Minibinder design against a DUF2384 domain-containing protein

Target, a DUF2384 domain-containing protein: MTSEDLLRLLESHWTTVITGLDDDDLGQLARSLREMKEEAAAENPPGVARAVRRLRRTLSALPPDHPVSEELGGHRYASGTHELPSLTTIDAVIDVLGTPPPDPGELLRAARLRLLAAPALTEAEHAALHHGPDTPACLIGLRDPEHGIRYPRFQFKAGTAEPLPVVRRINELLRADRDPWGAADWWLGGNRWLGGVPADLLGIVPDDDLEHAAAELVGAF

Starting binder: MILEYFSPFVIKLFTSFVIKVIKNNDDDDDDDDIDKKFEKFLEENKDYLSDITEILLEKLFEKFFK

In silico complex, binder last:
Amino acid sequence: MTSEDLLRLLESHWTTVITGLDDDDLGQLARSLREMKEEAAAENPPGVARAVRRLRRTLSALPPDHPVSEELGGHRYASGTHELPSLTTIDAVIDVLGTPPPDPGELLRAARLRLLAAPALTEAEHAALHHGPDTPACLIGLRDPEHGIRYPRFQFKAGTAEPLPVVRRINELLRADRDPWGAADWWLGGNRWLGGVPADLLGIVPDDDLEHAAAELVGAF
Amino acid sequence: MILEYFSPFVIKLFTSFVIKVIKNNDDDDDDDDIDKKFEKFLEENKDYLSDITEILLEKLFEKFFK
């Protein structure tokens, strides 16, 4: 079993791994995943092997009939192989196992602070640039408690307050008129299918790919 | 596979459900109806949930618990 195989196994069973380990073991698992990421980024196979050994030791606390326990109990390491796991795969596992979630209110507050940190037009800057008929509710506006509404800059043609056509279409799919924070989270958060942050991919990937990713999230089951 | 379309925020919010409701629940209700527990989680957190976020949580719940 390679380190990549172990990570994919954890990603496939993460809900039962969470429920099958106590808080101390989950903390140890998260630390070992972060160690693995550091060692993989440093291209250090012995360090990755140490992190894998720590993960396997922590996972031994799972019930013997758990799918992860059954896979780990039946496998031998590949002799003479010094593989490094993909950083993308490590990050996917850290997203589900490596970050202890605070309560939902704290999660929301932290997410909003992160989204407000994105480059944005202030309400005044938007008003100074906006010359046409009122821009519809599809435009993402985020209320900043200290400065009023902020409009993330990715939405606009450079130097204007004119929304890009693909941004208008996706914001309608995401219902930005009813959930501007959720729409902003999609644009400014990571998207593994696209391979990046959607706002950063404007003009780089086909508009159809961006629309597909949004449609798959909201409309296709 | 399905997780690749969801933002980290939505995933973390669903993980909060798994930890707080499934893992740490000492509920003495013997039916342990996961659907009712999920609905209760949504209601208890409705001030923090938009319609879209709730729909996304429902998709994850269907995938992993149904």

All structures and binding effects described here were predicted by computer rather than measured.

The first candidate carried the binder mutations L13→A, K23→I and F64→E, and was predicted to be far less able to bind than the reference (the best design so far, initially the starting binder). L13 had rested on target P104, and F64 on target T15. K23 had lain against target I18, T19 and L26, hydrogen-bonded to the L21 backbone and formed a salt bridge with D23. No reliable pose emerged, so the mutations' individual roles stayed unclear.

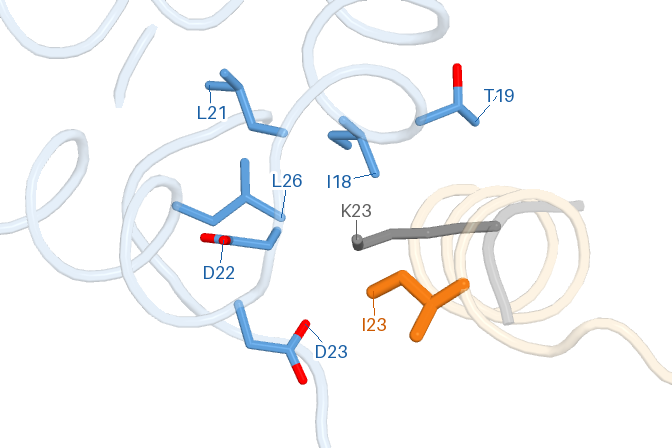
K23→I overlaid on the reference pose, with the old side chain gray, the new one orange, and target residues including I18, L21 and D23 blue. These views use one predicted model apiece and draw its polar contacts as dashes; some don't hold up in repeat predictions, and the text doesn't count them.

The Y5→H, F14→P and K20→Y form performed far worse than the reference in the predictions and could not be placed with confidence. Y5 had hydrogen-bonded to target W193, F14 had leaned on target W14, and K20 had only grazed target P102 to P104. Proline lacks a backbone NH and may have disrupted the binder's first helix.

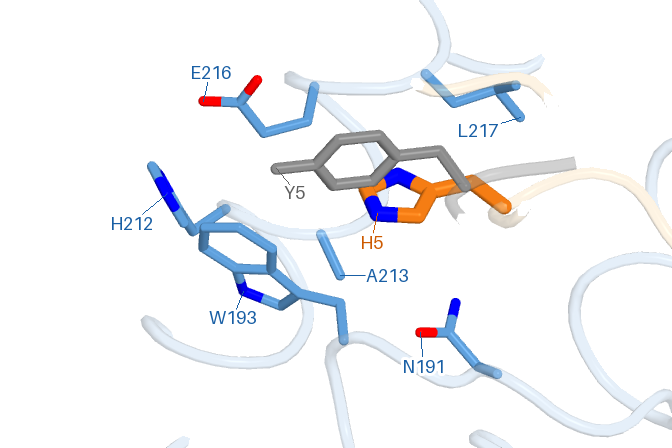
Y5→H near target W193, A213 and E216.

The predicted effect of F9→K with F14→R was weaker binding. F9, in the first helix, had sat against target L107, L108, A111 and D185, and F14 against target W14. The new pose was uncertain, but charged side chains plausibly suited these largely nonpolar surfaces poorly.

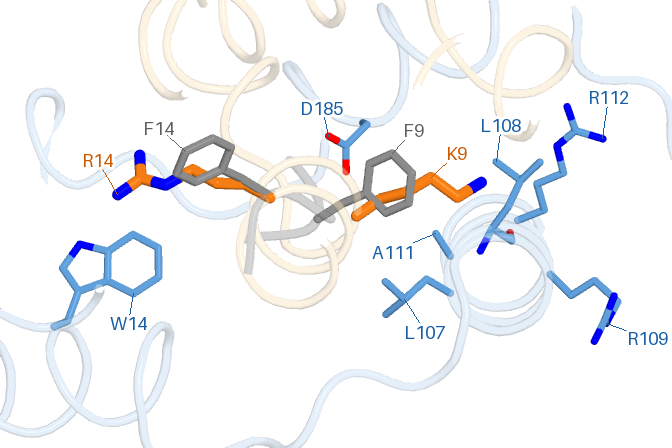
F9→K and F14→R overlaid on the reference pose, near target W14, L107, L108 and D185.

Versus the reference, the candidate with L13→A, V18→A and K23→Q was predicted to be a much weaker binder. It had no dependable pose. The alanines may have left gaps over target P104, T15 and I18, while neutral glutamine could not reproduce the salt bridge to target D23.

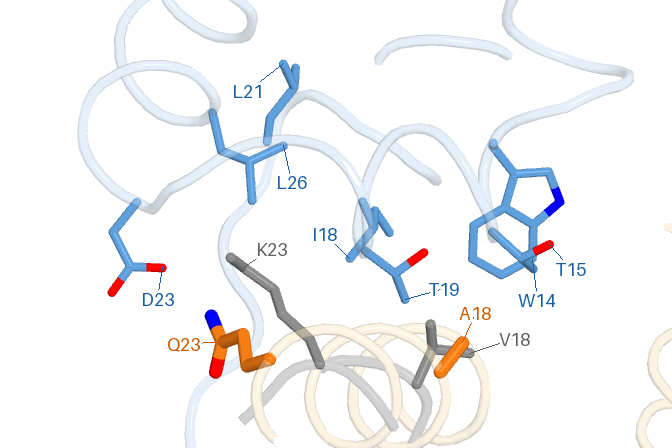
K23→Q and V18→A overlaid on the reference pose, near target T15, I18 and D23.

With Y5→F, predicted affinity was about the same, and the reference stayed unchanged. Removing the hydroxyl from this loop residue cost the hydrogen bond to target W193, but the ring still lay against target W193, A213 and E216. This suggested that the hydroxyl contributed little.

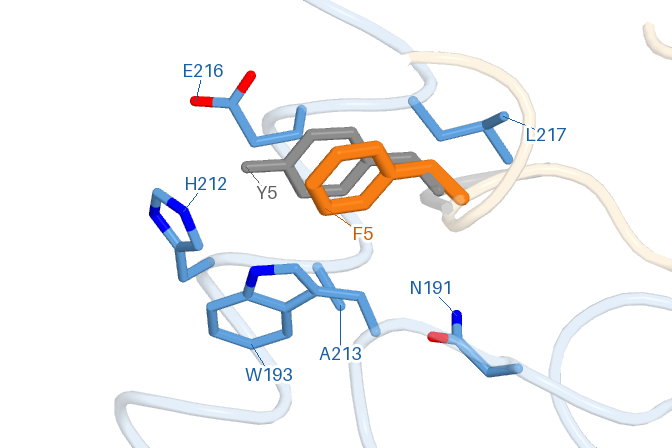
Y5→F beside target W193, A213 and E216.

K12→I, V18→I and S50→A were expected to leave the binder far less able to bind. K12 had contacted target L107, V18 had met target T15 and I18, and S50, in a loop, had hydrogen-bonded to target D179. Alanine lacks the hydroxyl for that bond, but without a trustworthy pose the cause remained open.

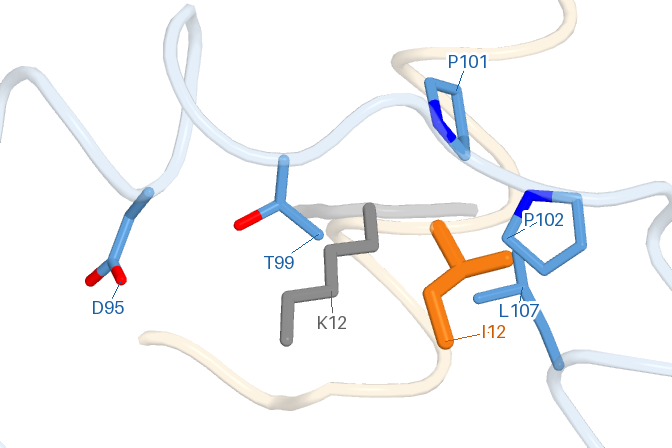
K12→I overlaid on the reference pose, near target D95, P101 and L107.

The S16→W form was computed to perform far better than the reference and replaced it. In the first helix, serine had touched only target P101, whereas tryptophan spanned P101, D103 and P104. Aromatic rings stack well on prolines, which probably explained the gain. Elsewhere, binder Y48 reached target P104 as binder F41 left it, and binder D51 lost its salt bridge to target R178.

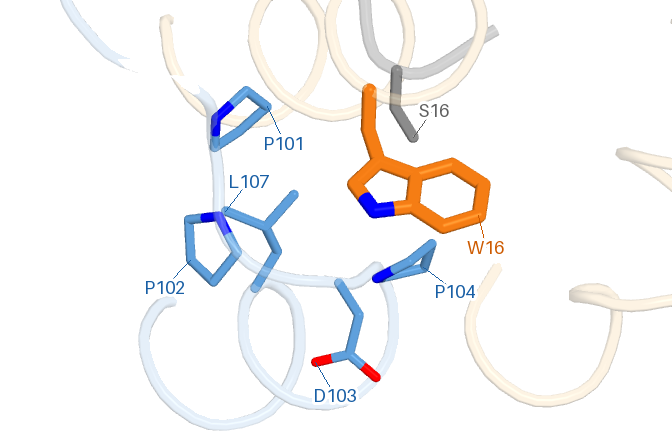
S16→W beside target P101, D103 and P104.

The predicted effect of adding I2→F and Y48→E was stronger binding, and both were carried forward. Binder position 2 made no steady contact before or after. In the second helix, Y48 had covered target P104, G105 and L108, while E48 kept only L108. Binder I11 and W16 gained contacts with target V96 and P100, respectively, but binder L13 lost target P104 and L107. These mixed shifts did not clearly explain the improvement.

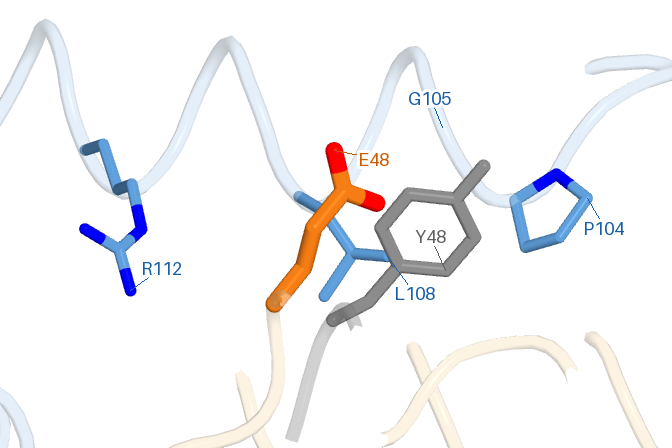
Y48→E near target P104, G105, L108 and R112.

Compared with this reference, the F2→Y, F6→Y and F14→L candidate was predicted to be much the weaker binder. Y2 only brushed target E11, Y6 lost the contact F6 had made with target L217, and L14 still met target W14. Binder F9 also exchanged target D185 for L107. A looser N-terminal loop may have contributed, though no mutation was isolated here.

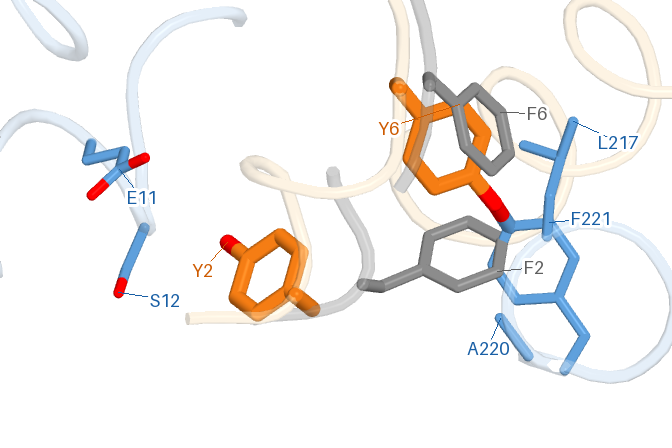
F6→Y and F2→Y near target E11, S12 and L217.

With F9→K, F14→Y and E48→Q, computed affinity fell sharply. F9 had contacted target L108, A111 and D185, F14 target W14, and E48 target L108. As with the earlier K9 candidate, no reliable pose was found, consistent with a cost for burying lysine there.

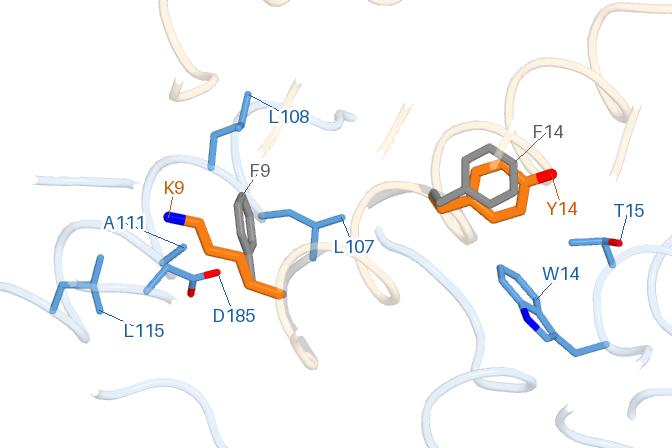
F9→K and F14→Y overlaid on the reference pose, near target W14, L108, A111 and D185.

E4→G, F9→L and S50→G were predicted to leave the binder better able to bind, and this candidate became the reference. G4 gave up glutamate's packing and its salt bridge to target R8, but kept the backbone hydrogen bonds to target R192 and W193. L9 held the contacts of F9 and added target L107. S50 had by then rested on target W181, whereas G50 only skimmed target D179. Binder M1, L3 and K12 gained target E11, V96 and P101, respectively. Leucine may have fitted better, or the glycines may have let the loops settle, but the credit could not be divided.

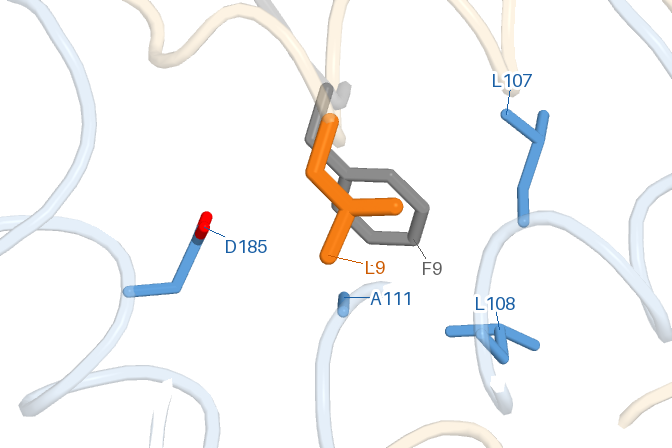
F9→L among target L107, L108, A111 and D185.

The F6→Y form was modelled as performing worse than the reference. The ring still lay on target L217, although binder M1 lost contact with target E11. The added hydroxyl may have been unwelcome beside a leucine, but the contacts did not establish this.

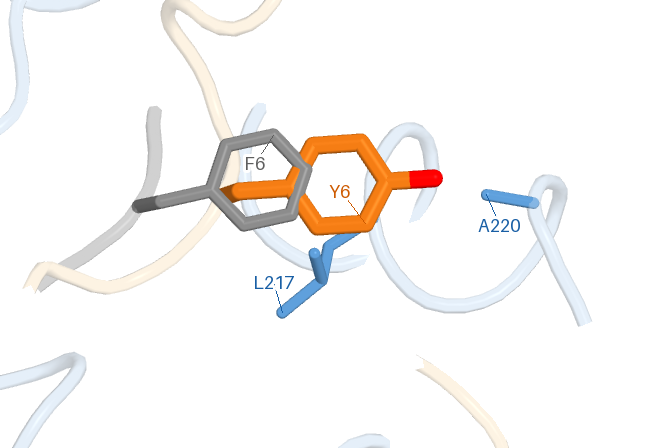
F6→Y beside target L217 and A220.

The effect of S7→T, F14→L and T53→Y was predicted to be much weaker binding. T7 kept the hydrogen bond to target D185 and also pressed against it, while L14 stayed on target W14. In the third helix, Y53 traded a backbone hydrogen bond to target D179 for contacts with target L108, G182 and D185. Crowding around D185 or the loss of an aromatic partner for target W14 could have outweighed the added packing.

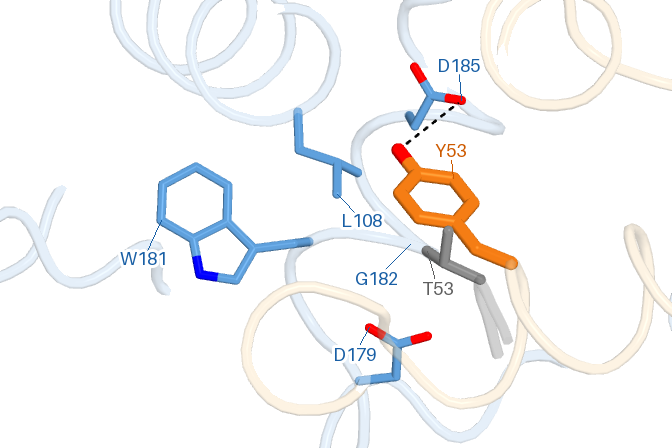
T53→Y near target L108, D179, G182 and D185.

Versus the reference, the M1→F and F6→Y candidate was predicted to be a far weaker binder. M1 had lain against target E11 and T89, but F1 merely grazed target S12. Y6 stayed on target L217, and binder I52 lost target L174. Because F6→Y alone had cost less, replacing the flexible methionine probably added to the loss.

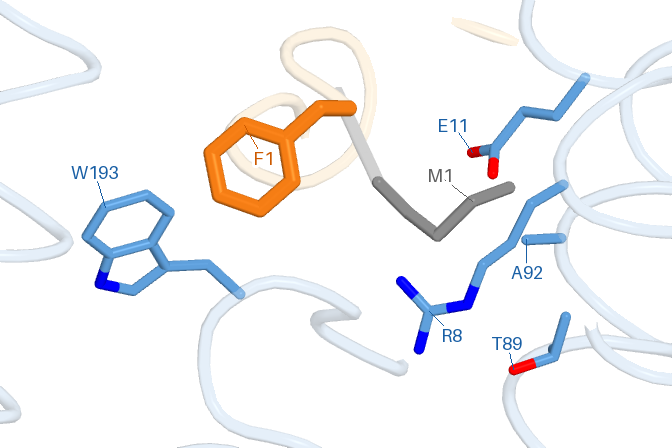
M1→F near target R8, E11 and T89.

With K59→R, modelled affinity was roughly maintained, and the reference was kept. In the third helix, lysine had touched target V218 and hydrogen-bonded to its backbone. Arginine bonded instead to the backbone of target E216 and L217, apparently an even exchange.

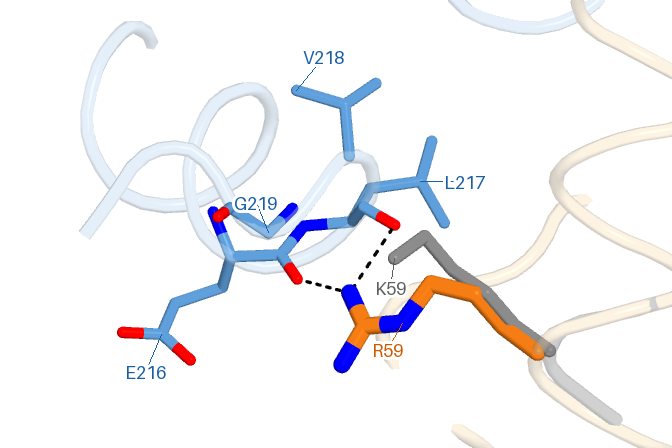
K59→R beside target E216, L217 and V218.

The best design overall combined I2→F, E4→G, F9→L, S16→W, Y48→E and S50→G. It was predicted to bind far better than the starting binder, through a confidently modelled interface.

Final binder: MFLGYFSPLVIKLFTWFVIKVIKNNDDDDDDDDIDKKFEKFLEENKDELGDITEILLEKLFEKFFK

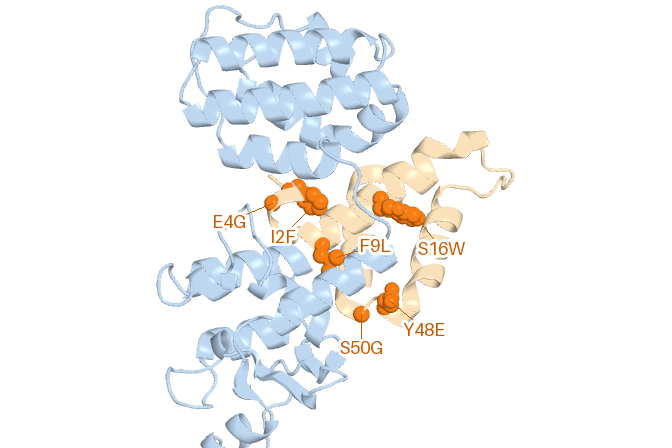
The final complex, with the target pale blue, the binder pale orange, and side chains that differ from the start as orange spheres.

The predictions favored a largely nonpolar face on the binder's first helix. The clearest gain came from tryptophan at position 16, against target P101, D103 and P104. The best design also placed leucine at 9 against target L107, L108 and A111, phenylalanine at 14 on target W14, valine at 18 by target T15 and I18, and lysine at 23 reaching the target backbone, though none of these was tested alone. In the N-terminal loop, the predictions favored methionine at 1 and phenylalanine at 6, and accepted tyrosine or phenylalanine at 5. Glycine at 4 sufficed for backbone pairing with target R192 and W193, and binder S7 supplied a hydrogen bond to target D185. The third helix used its backbone to hold target D179 and accepted lysine or arginine at 59.

The predictions argued most directly against tyrosine at binder position 6 and, alongside it, phenylalanine at 1. On the less direct evidence of combined mutations, they also disfavored lysine at 9, alanine at 13, and the replacements tried for F14, V18 and K23.